# Side-chain replacements in a minibinder against a Caulobacter DUF1476 protein

The starting design is a 63-residue minibinder whose two helices lie against a helical surface of a DUF1476 domain-containing protein from a Caulobacter species. All structures and binding effects described here are computed, not measured.

Target sequence: MTTFDDREHAFEAHFAFEEELEFKVRARRDRLVGLWAGGLMGLKDAELEAYVASLVHADLSTPGTEEVYQKVVADFGRHSVAIRPQEVRARIAELTVEARDHMGVDAGADQL

Starting binder: PLSFEDRGLTPYELLFVALQLIKVMARRVDKDDEEGRRTVKDMYDRVEEAFSRLLEIIRRAKQ

Here is the predicted structure of the unmutated complex.
Amino acid sequence: MTTFDDREHAFEAHFAFEEELEFKVRARRDRLVGLWAGGLMGLKDAELEAYVASLVHADLSTPGTEEVYQKVVADFGRHSVAIRPQEVRARIAELTVEARDHMGVDAGADQL
Amino acid sequence: PLSFEDRGLTPYELLFVALQLIKVMARRVDKDDEEGRRTVKDMYDRVEEAFSRLLEIIRRAKQ
Repeated sequence: MTTFDDREHAFEAHFAFEEELEFKVRARRDRLVGLWAGGLMGLKDAELEAYVASLVHADLSTPGTEEVYQKVVADFGRHSVAIRPQEVRARIAELTVEARDHMGVDAGADQL
Repeated sequence: PLSFEDRGLTPYELLFVALQLIKVMARRVDKDDEEGRRTVKDMYDRVEEAFSRLLEIIRRAKQ
């Protein structure tokens, strides 16, 4: 028995939990963005769900919000949605705050 | 605050999280541990395939 092994294991578990929570927030953000964007494109039911899932899937390749932003802008272009790219970025930021709330992470006040 | 139903993750959100966590584990595998690197890669590939299959299922549900 060693107390060092116990403490290191507890620290690693705690650290992994915090990373998992941030990954959950990112996944929920992508879902919320997909629902918003798909709604503006007139997608419904299974077609909307497929779009949302594809957006979450697309976010696997690159850290940050750029992949999601670029995909939404391109998709809006193909569906003639007249939302400016700056508004897409602003909306993603708003939905990130909402995603944090969904996962039990306060939106900025106590954690910055 | 969130309602109880908002805490659940969809299957595709769960798969995303799993893939991200496998990447974290990959960073911790010794570069000289060829078996460990192969194991983590196999795990990632299997979960990624499951995600792709889920997308196909969702698309077919429209029919």

The binder's first helix runs across target Phe23, Ala27 and Arg28, and its second follows the target from Ala46 to Leu60. Each trial is compared with the parent, the best design so far, and its replacements are carried forward only if predicted binding improves. Replaced residues always belong to the binder.

## 1. Positions 20 and 24

Methionine goes in place of Gln20 and alanine in place of Val24. Both original residues touch target Phe23, and the valine also meets target Glu19. Predicted binding strengthens, making this variant the parent. Both positions still touch Phe23; Ala24 leaves Glu19, while Met20 also reaches target Leu60. A flexible, nonpolar chain plausibly suits this hydrophobic patch.

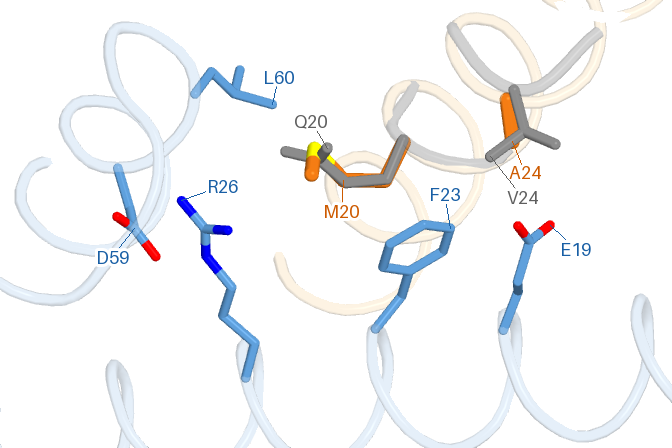
Methionine at 20 and alanine at 24 near target Glu19, Phe23 and Leu60, with old side chains gray, new ones orange and target residues blue. Here and below, any dashes link polar atoms that lie close in one sampled model; only those that persist from model to model count as bonds in the text.

## 2. Positions 21 and 58

Arginine replaces Leu21, which lies against target Glu20 and Phe23, and leucine replaces Ile58, beside target Glu49 and Ala50. The model suggests that binding is likely unaffected. Both keep their neighbors, and Arg21 adds a salt bridge to Glu20, perhaps offset by the cost of shedding water.

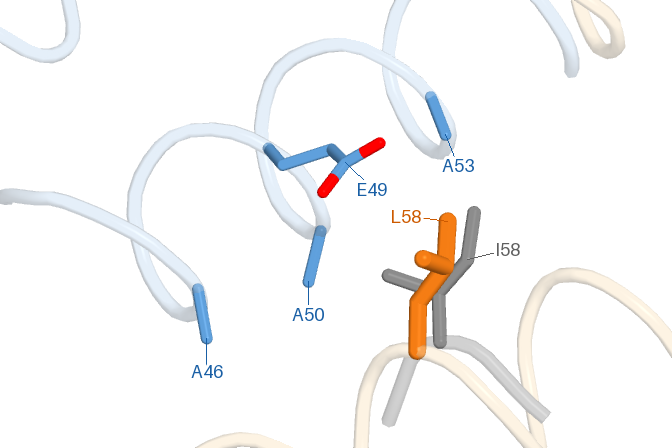
Leucine in place of Ile58, near target Glu49 and Ala50.

## 3. Positions 13 and 48

Glutamine replaces Glu13, which salt-bridges to target Arg28 and touches target Ala27 and Arg31. Arginine replaces Glu48, which hydrogen-bonds to target His57. Predicted binding deteriorates. Gln13 hydrogen-bonds to the Ala27 backbone, but the salt bridge disappears, as does a backbone bond from binder Gly8 to Arg28. Arg48 only grazes His57. Losing either acid's interaction could be responsible.

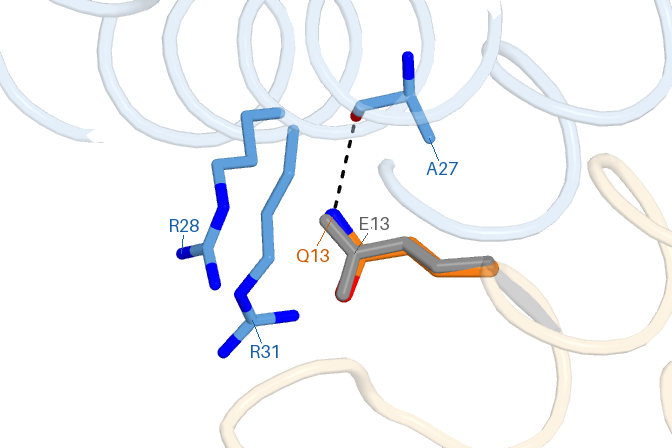
Glutamine in place of Glu13, near target Ala27, Arg28 and Arg31.

## 4. Positions 28 and 51

Phenylalanine replaces Arg28, which brushes target Glu12, Phe15 and Glu19. Methionine replaces Phe51, which rests on target Val56, His57 and Leu60. The variant is predicted to be a much weaker binder. Phe28 touches Glu12, while Met51 misses Leu60. Reduced hydrophobic cover may matter, as may removing a positive charge near acids.

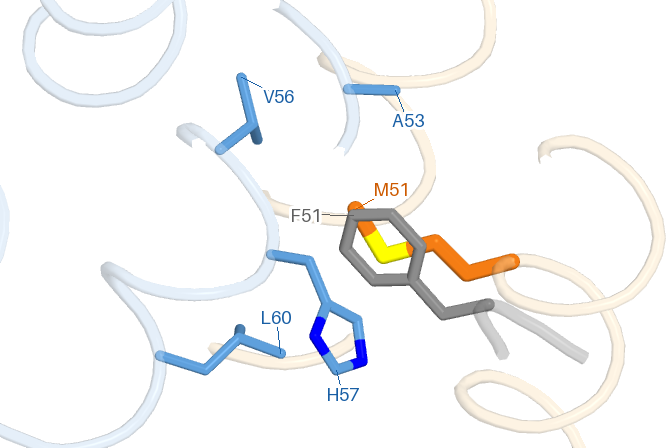
Methionine in place of Phe51, near target Val56, His57 and Leu60.

## 5. Positions 16 and 58

Tyrosine replaces Phe16, which nestles among target Arg26, Ala27, Val56, Asp59 and Leu60. Arginine replaces Ile58, beside target Glu49 and Ala50. The variant is expected to associate less readily than the parent. Tyr16 hydrogen-bonds to Arg26 and Asp59, and Arg58 pairs with Glu49 but leaves Ala50. Binder Tyr12 loses target Val52 and Val56, so the polar gains may come at the expense of packing.

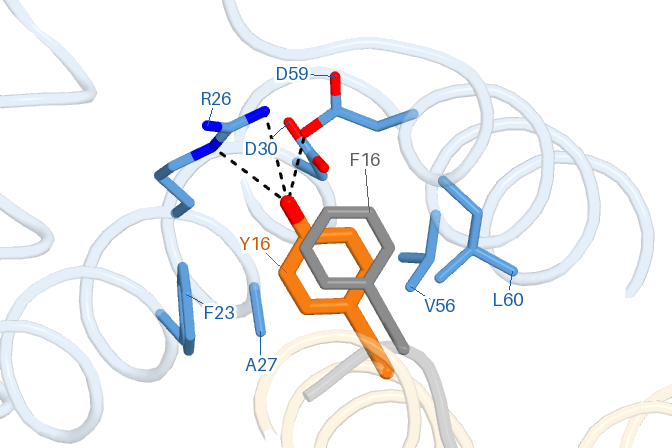
Tyrosine in place of Phe16, among target Arg26, Ala27, Val56, Asp59 and Leu60.

## 6. Positions 20 and 51

Tyrosine replaces Met20, which touches target Phe23 and Leu60, and leucine replaces Phe51, on target Val56, His57 and Leu60. Predicted binding strength shrinks sharply. The binder shifts: Tyr20 reaches toward target Arg26 and hydrogen-bonds to target Asp30, while Leu51 touches only target Ala53. Added bulk at one site and reduced bulk at the other may unseat the helices.

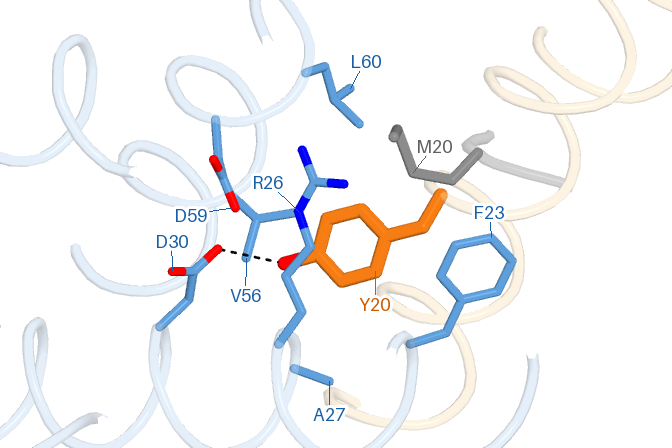
Tyrosine in place of Met20, near target Phe23, Arg26, Asp30 and Leu60.

## 7. Positions 5 and 16

Arginine replaces Glu5, a loop residue without a steady partner, and leucine replaces Phe16, between target Ala27 and Val56. According to the model, binding likely diminishes greatly. No reliable complex emerges, so new contacts are unknown, but leucine may underfill the ring's site.

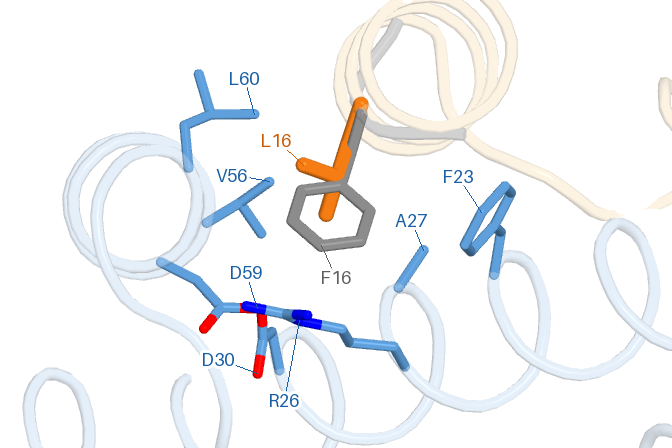
Leucine in place of Phe16, near target Ala27, Val56 and Leu60.

## 8. Positions 24 and 62

Valine returns in place of Ala24, beside target Phe23, and arginine replaces Lys62, which salt-bridges to target Glu47. Predicted binding holds steady. Val24 regains target Glu19, and Arg62 keeps the bridge while touching target Ala46. This hints, without isolating it, that Met20 mattered more than Ala24 in trial 1.

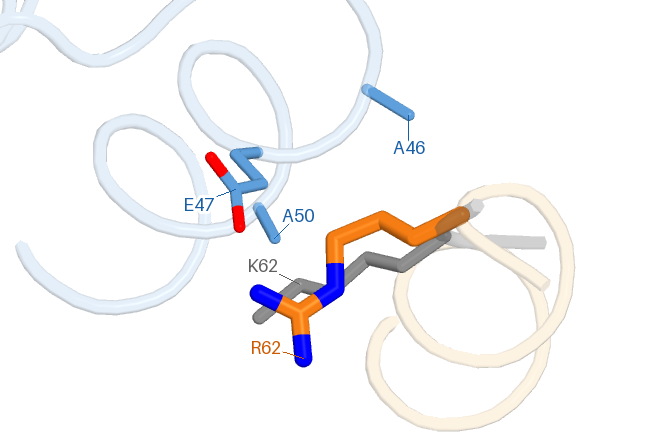
Arginine in place of Lys62, near target Ala46 and Glu47.

## 9. Positions 5 and 62

Aspartate replaces Glu5, which has no lasting contact, and isoleucine replaces Lys62, the partner of target Glu47. The variant is modelled as an about equally effective binder. Asp5 grazes target His102, and Ile62 lies against target Ala46 and Glu47. The lost salt bridge appears dispensable, perhaps because it lies at the interface's edge.

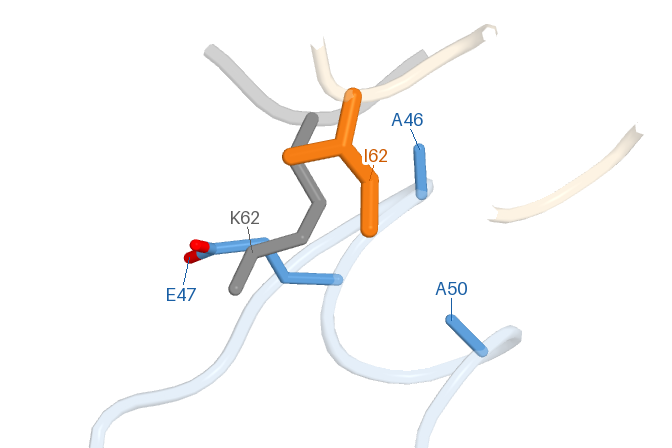
Isoleucine in place of Lys62, near target Ala46 and Glu47.

## 10. Positions 23 and 48

Tyrosine replaces Lys23, which lightly touches target Leu60, and glutamine replaces Glu48, hydrogen-bonded to target His57. The variant is predicted to associate far less readily. Neither new residue holds a contact, and binder Phe51 loses target Val56. As in trial 3, the missing bond to His57 may contribute.

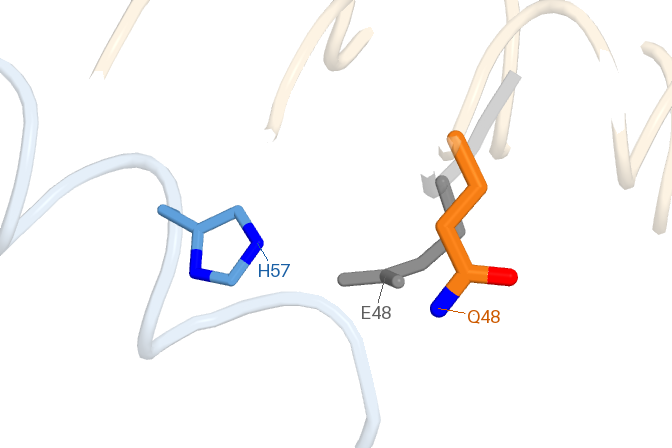
Glutamine in place of Glu48, near target His57.

## 11. Positions 13 and 48

Lysine replaces Glu13, the partner of target Arg28, and methionine replaces Glu48, the partner of target His57. Computed binding strength falls steeply. The binder's placement is uncertain, but lysine would bring positive charge toward target Arg28 and Arg31, and methionine is a poor hydrogen-bond acceptor.

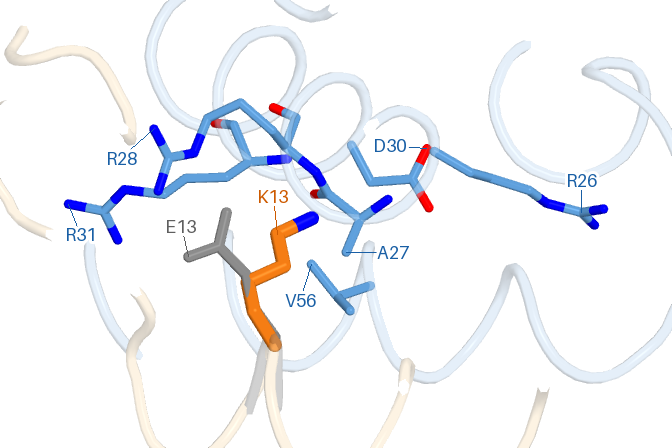
Lysine in place of Glu13, laid onto the parent's pose near target Arg28 and Arg31.

## 12. Positions 16 and 62

Isoleucine replaces Phe16, between target Ala27 and Val56, and valine replaces Lys62, paired with target Glu47. The model indicates that binding likely weakens greatly. It finds no trustworthy arrangement. Since position 62 tolerates a similar residue in trial 9, suspicion falls on the missing ring.

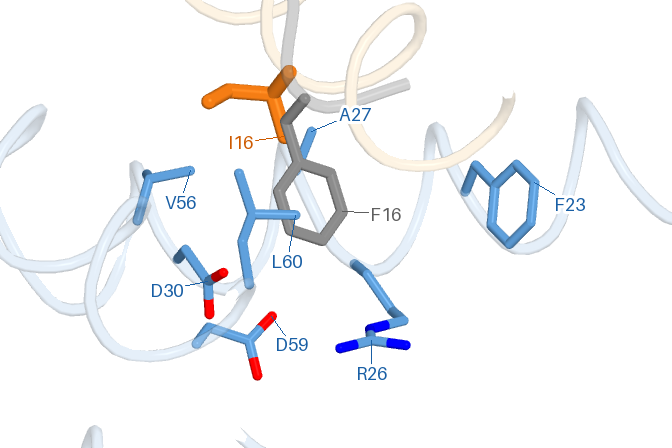
Isoleucine in place of Phe16, near target Ala27, Val56 and Leu60.

## 13. Positions 13 and 16

Glutamine replaces Glu13, paired with target Arg28, and threonine replaces Phe16, which spans target Ala27, Val56 and Leu60. Predicted binding deteriorates severely. No dependable pose is found. Small, polar threonine probably leaves hydrophobic surface uncovered, compounding the loss of charge.

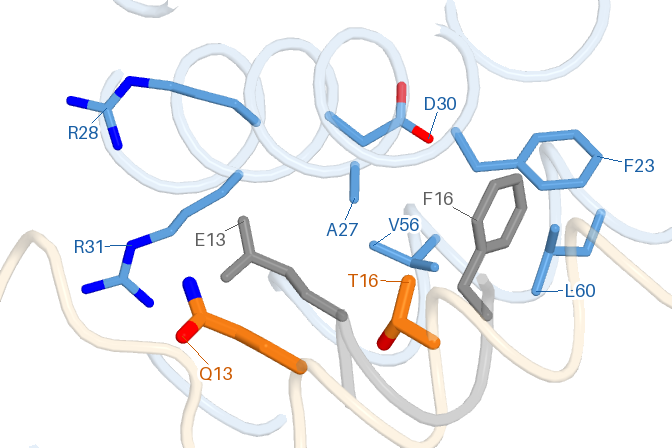
Glutamine at 13 and threonine at 16, near target Ala27, Arg28, Val56 and Leu60.

## 14. Positions 6 and 20

Glutamate replaces Asp6, which skims target Arg28 and His102, and phenylalanine replaces Met20, against target Phe23 and Leu60. The variant is computed to be a far weaker binder. Its position on the target is unresolved. Taken with trial 6, this suggests that a rigid ring fits poorly where methionine can bend.

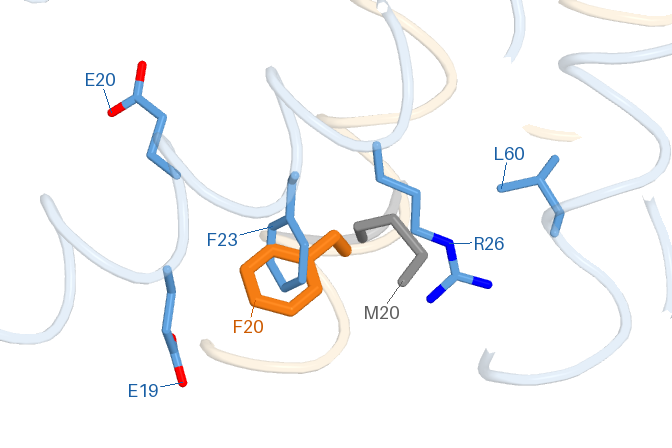
Phenylalanine in place of Met20, laid onto the parent's pose near target Phe23 and Leu60.

## 15. Positions 7 and 58

Aspartate replaces Arg7, which has no steady partner, and leucine replaces Ile58, beside target Glu49 and Ala50. The variant is predicted to associate more readily and becomes the parent. Leu58 keeps the same neighbors, and Asp7 only brushes target Arg28 and Met103. Contacts explain little, though negative charge may suit the nearby arginine.

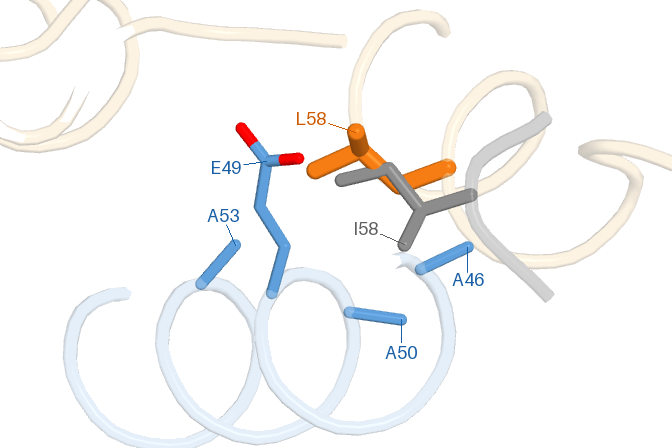
Leucine in place of Ile58, beside target Glu49 and Ala50.

## 16. Positions 12 and 62

Aspartate replaces Tyr12, which lies against target Arg31, Val52, Ala53 and Val56. Alanine replaces Lys62, which has no steady contact in this parent. Predicted binding strength grows, and both replacements are carried forward. Asp12 keeps Ala53 and forms a salt bridge with Arg31, while Ala62 touches target Ala46 and Glu47. The charge pair may outweigh the lost aromatic packing, although neither replacement is tested alone.

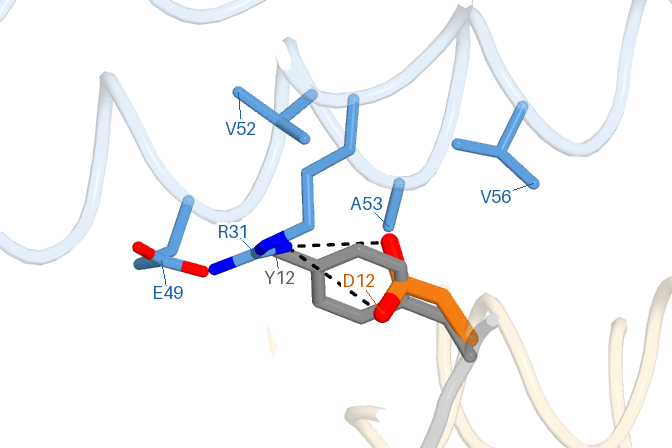
Aspartate in place of Tyr12, near target Arg31, Val52, Ala53 and Val56.

## 17. Positions 51 and 55

Histidine replaces Phe51, on target Val56, His57 and Leu60, and alanine replaces Leu55, on target Ala53 and His57. By the model's account, binding likely diminishes sharply. His51 hydrogen-bonds to His57 but loses Val56 and Leu60, Ala55 makes no steady contact, and binder Asp12 loses its salt bridge. The second helix probably needs its nonpolar bulk.

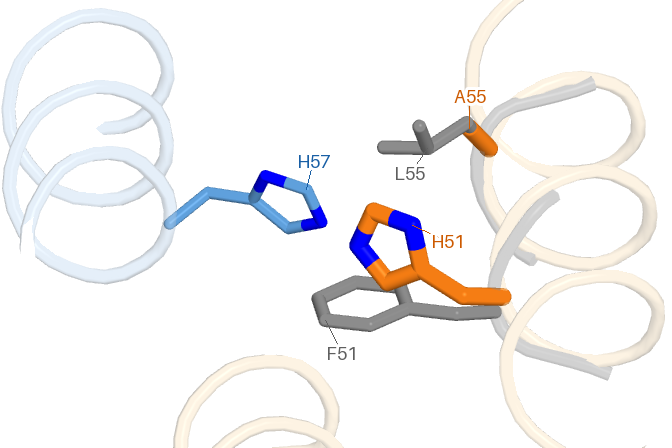
Histidine at 51 and alanine at 55 near target His57, with the parent laid onto the new pose.

## 18. Positions 23 and 39

Arginine goes in place of both Lys23, which hydrogen-bonds to the backbone of target Leu60, and Thr39, which has no steady target contact. Predicted binding is essentially unchanged. Arg23 preserves the bond and Arg39 finds no partner, consistent with a largely conserved interface.

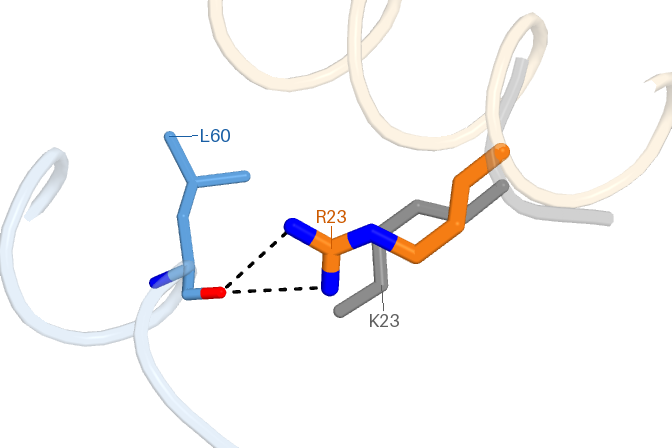
Arginine in place of Lys23, near target Leu60.

## The final design and the target's preferences

The best design comes from trial 16 and carries Asp7, Asp12, Met20, Ala24, Leu58 and Ala62. It is predicted to bind far better than the starting design, with a confidently modelled interface.

Final binder: PLSFEDDGLTPDELLFVALMLIKAMARRVDKDDEEGRRTVKDMYDRVEEAFSRLLEILRRAAQ

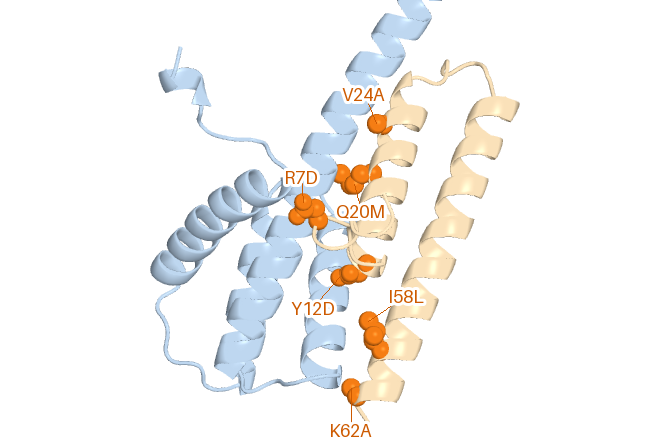
The final complex, with the target pale blue, the binder pale orange and side chains that differ from the start as orange spheres.

Because replacements come in pairs, preferences at single positions remain inferences. The predictions favor a hydrophobic center over target Phe23, Ala53, Val56 and Leu60, built from phenylalanines at binder positions 16 and 51, flexible methionine at 20 and leucine at 55. Around it, they favor binder acids at 12 and 13 facing target Arg31 and Arg28, glutamate at 48 facing target His57, and lysine or arginine at 23 for the target's Leu60 backbone. Binder positions 24 and 62 appear permissive.

The predictions argue against smaller or more polar residues at 16 and 51, rings at 20, removal of the acids at 13 and 48, and trading close packing for extra hydrogen bonds.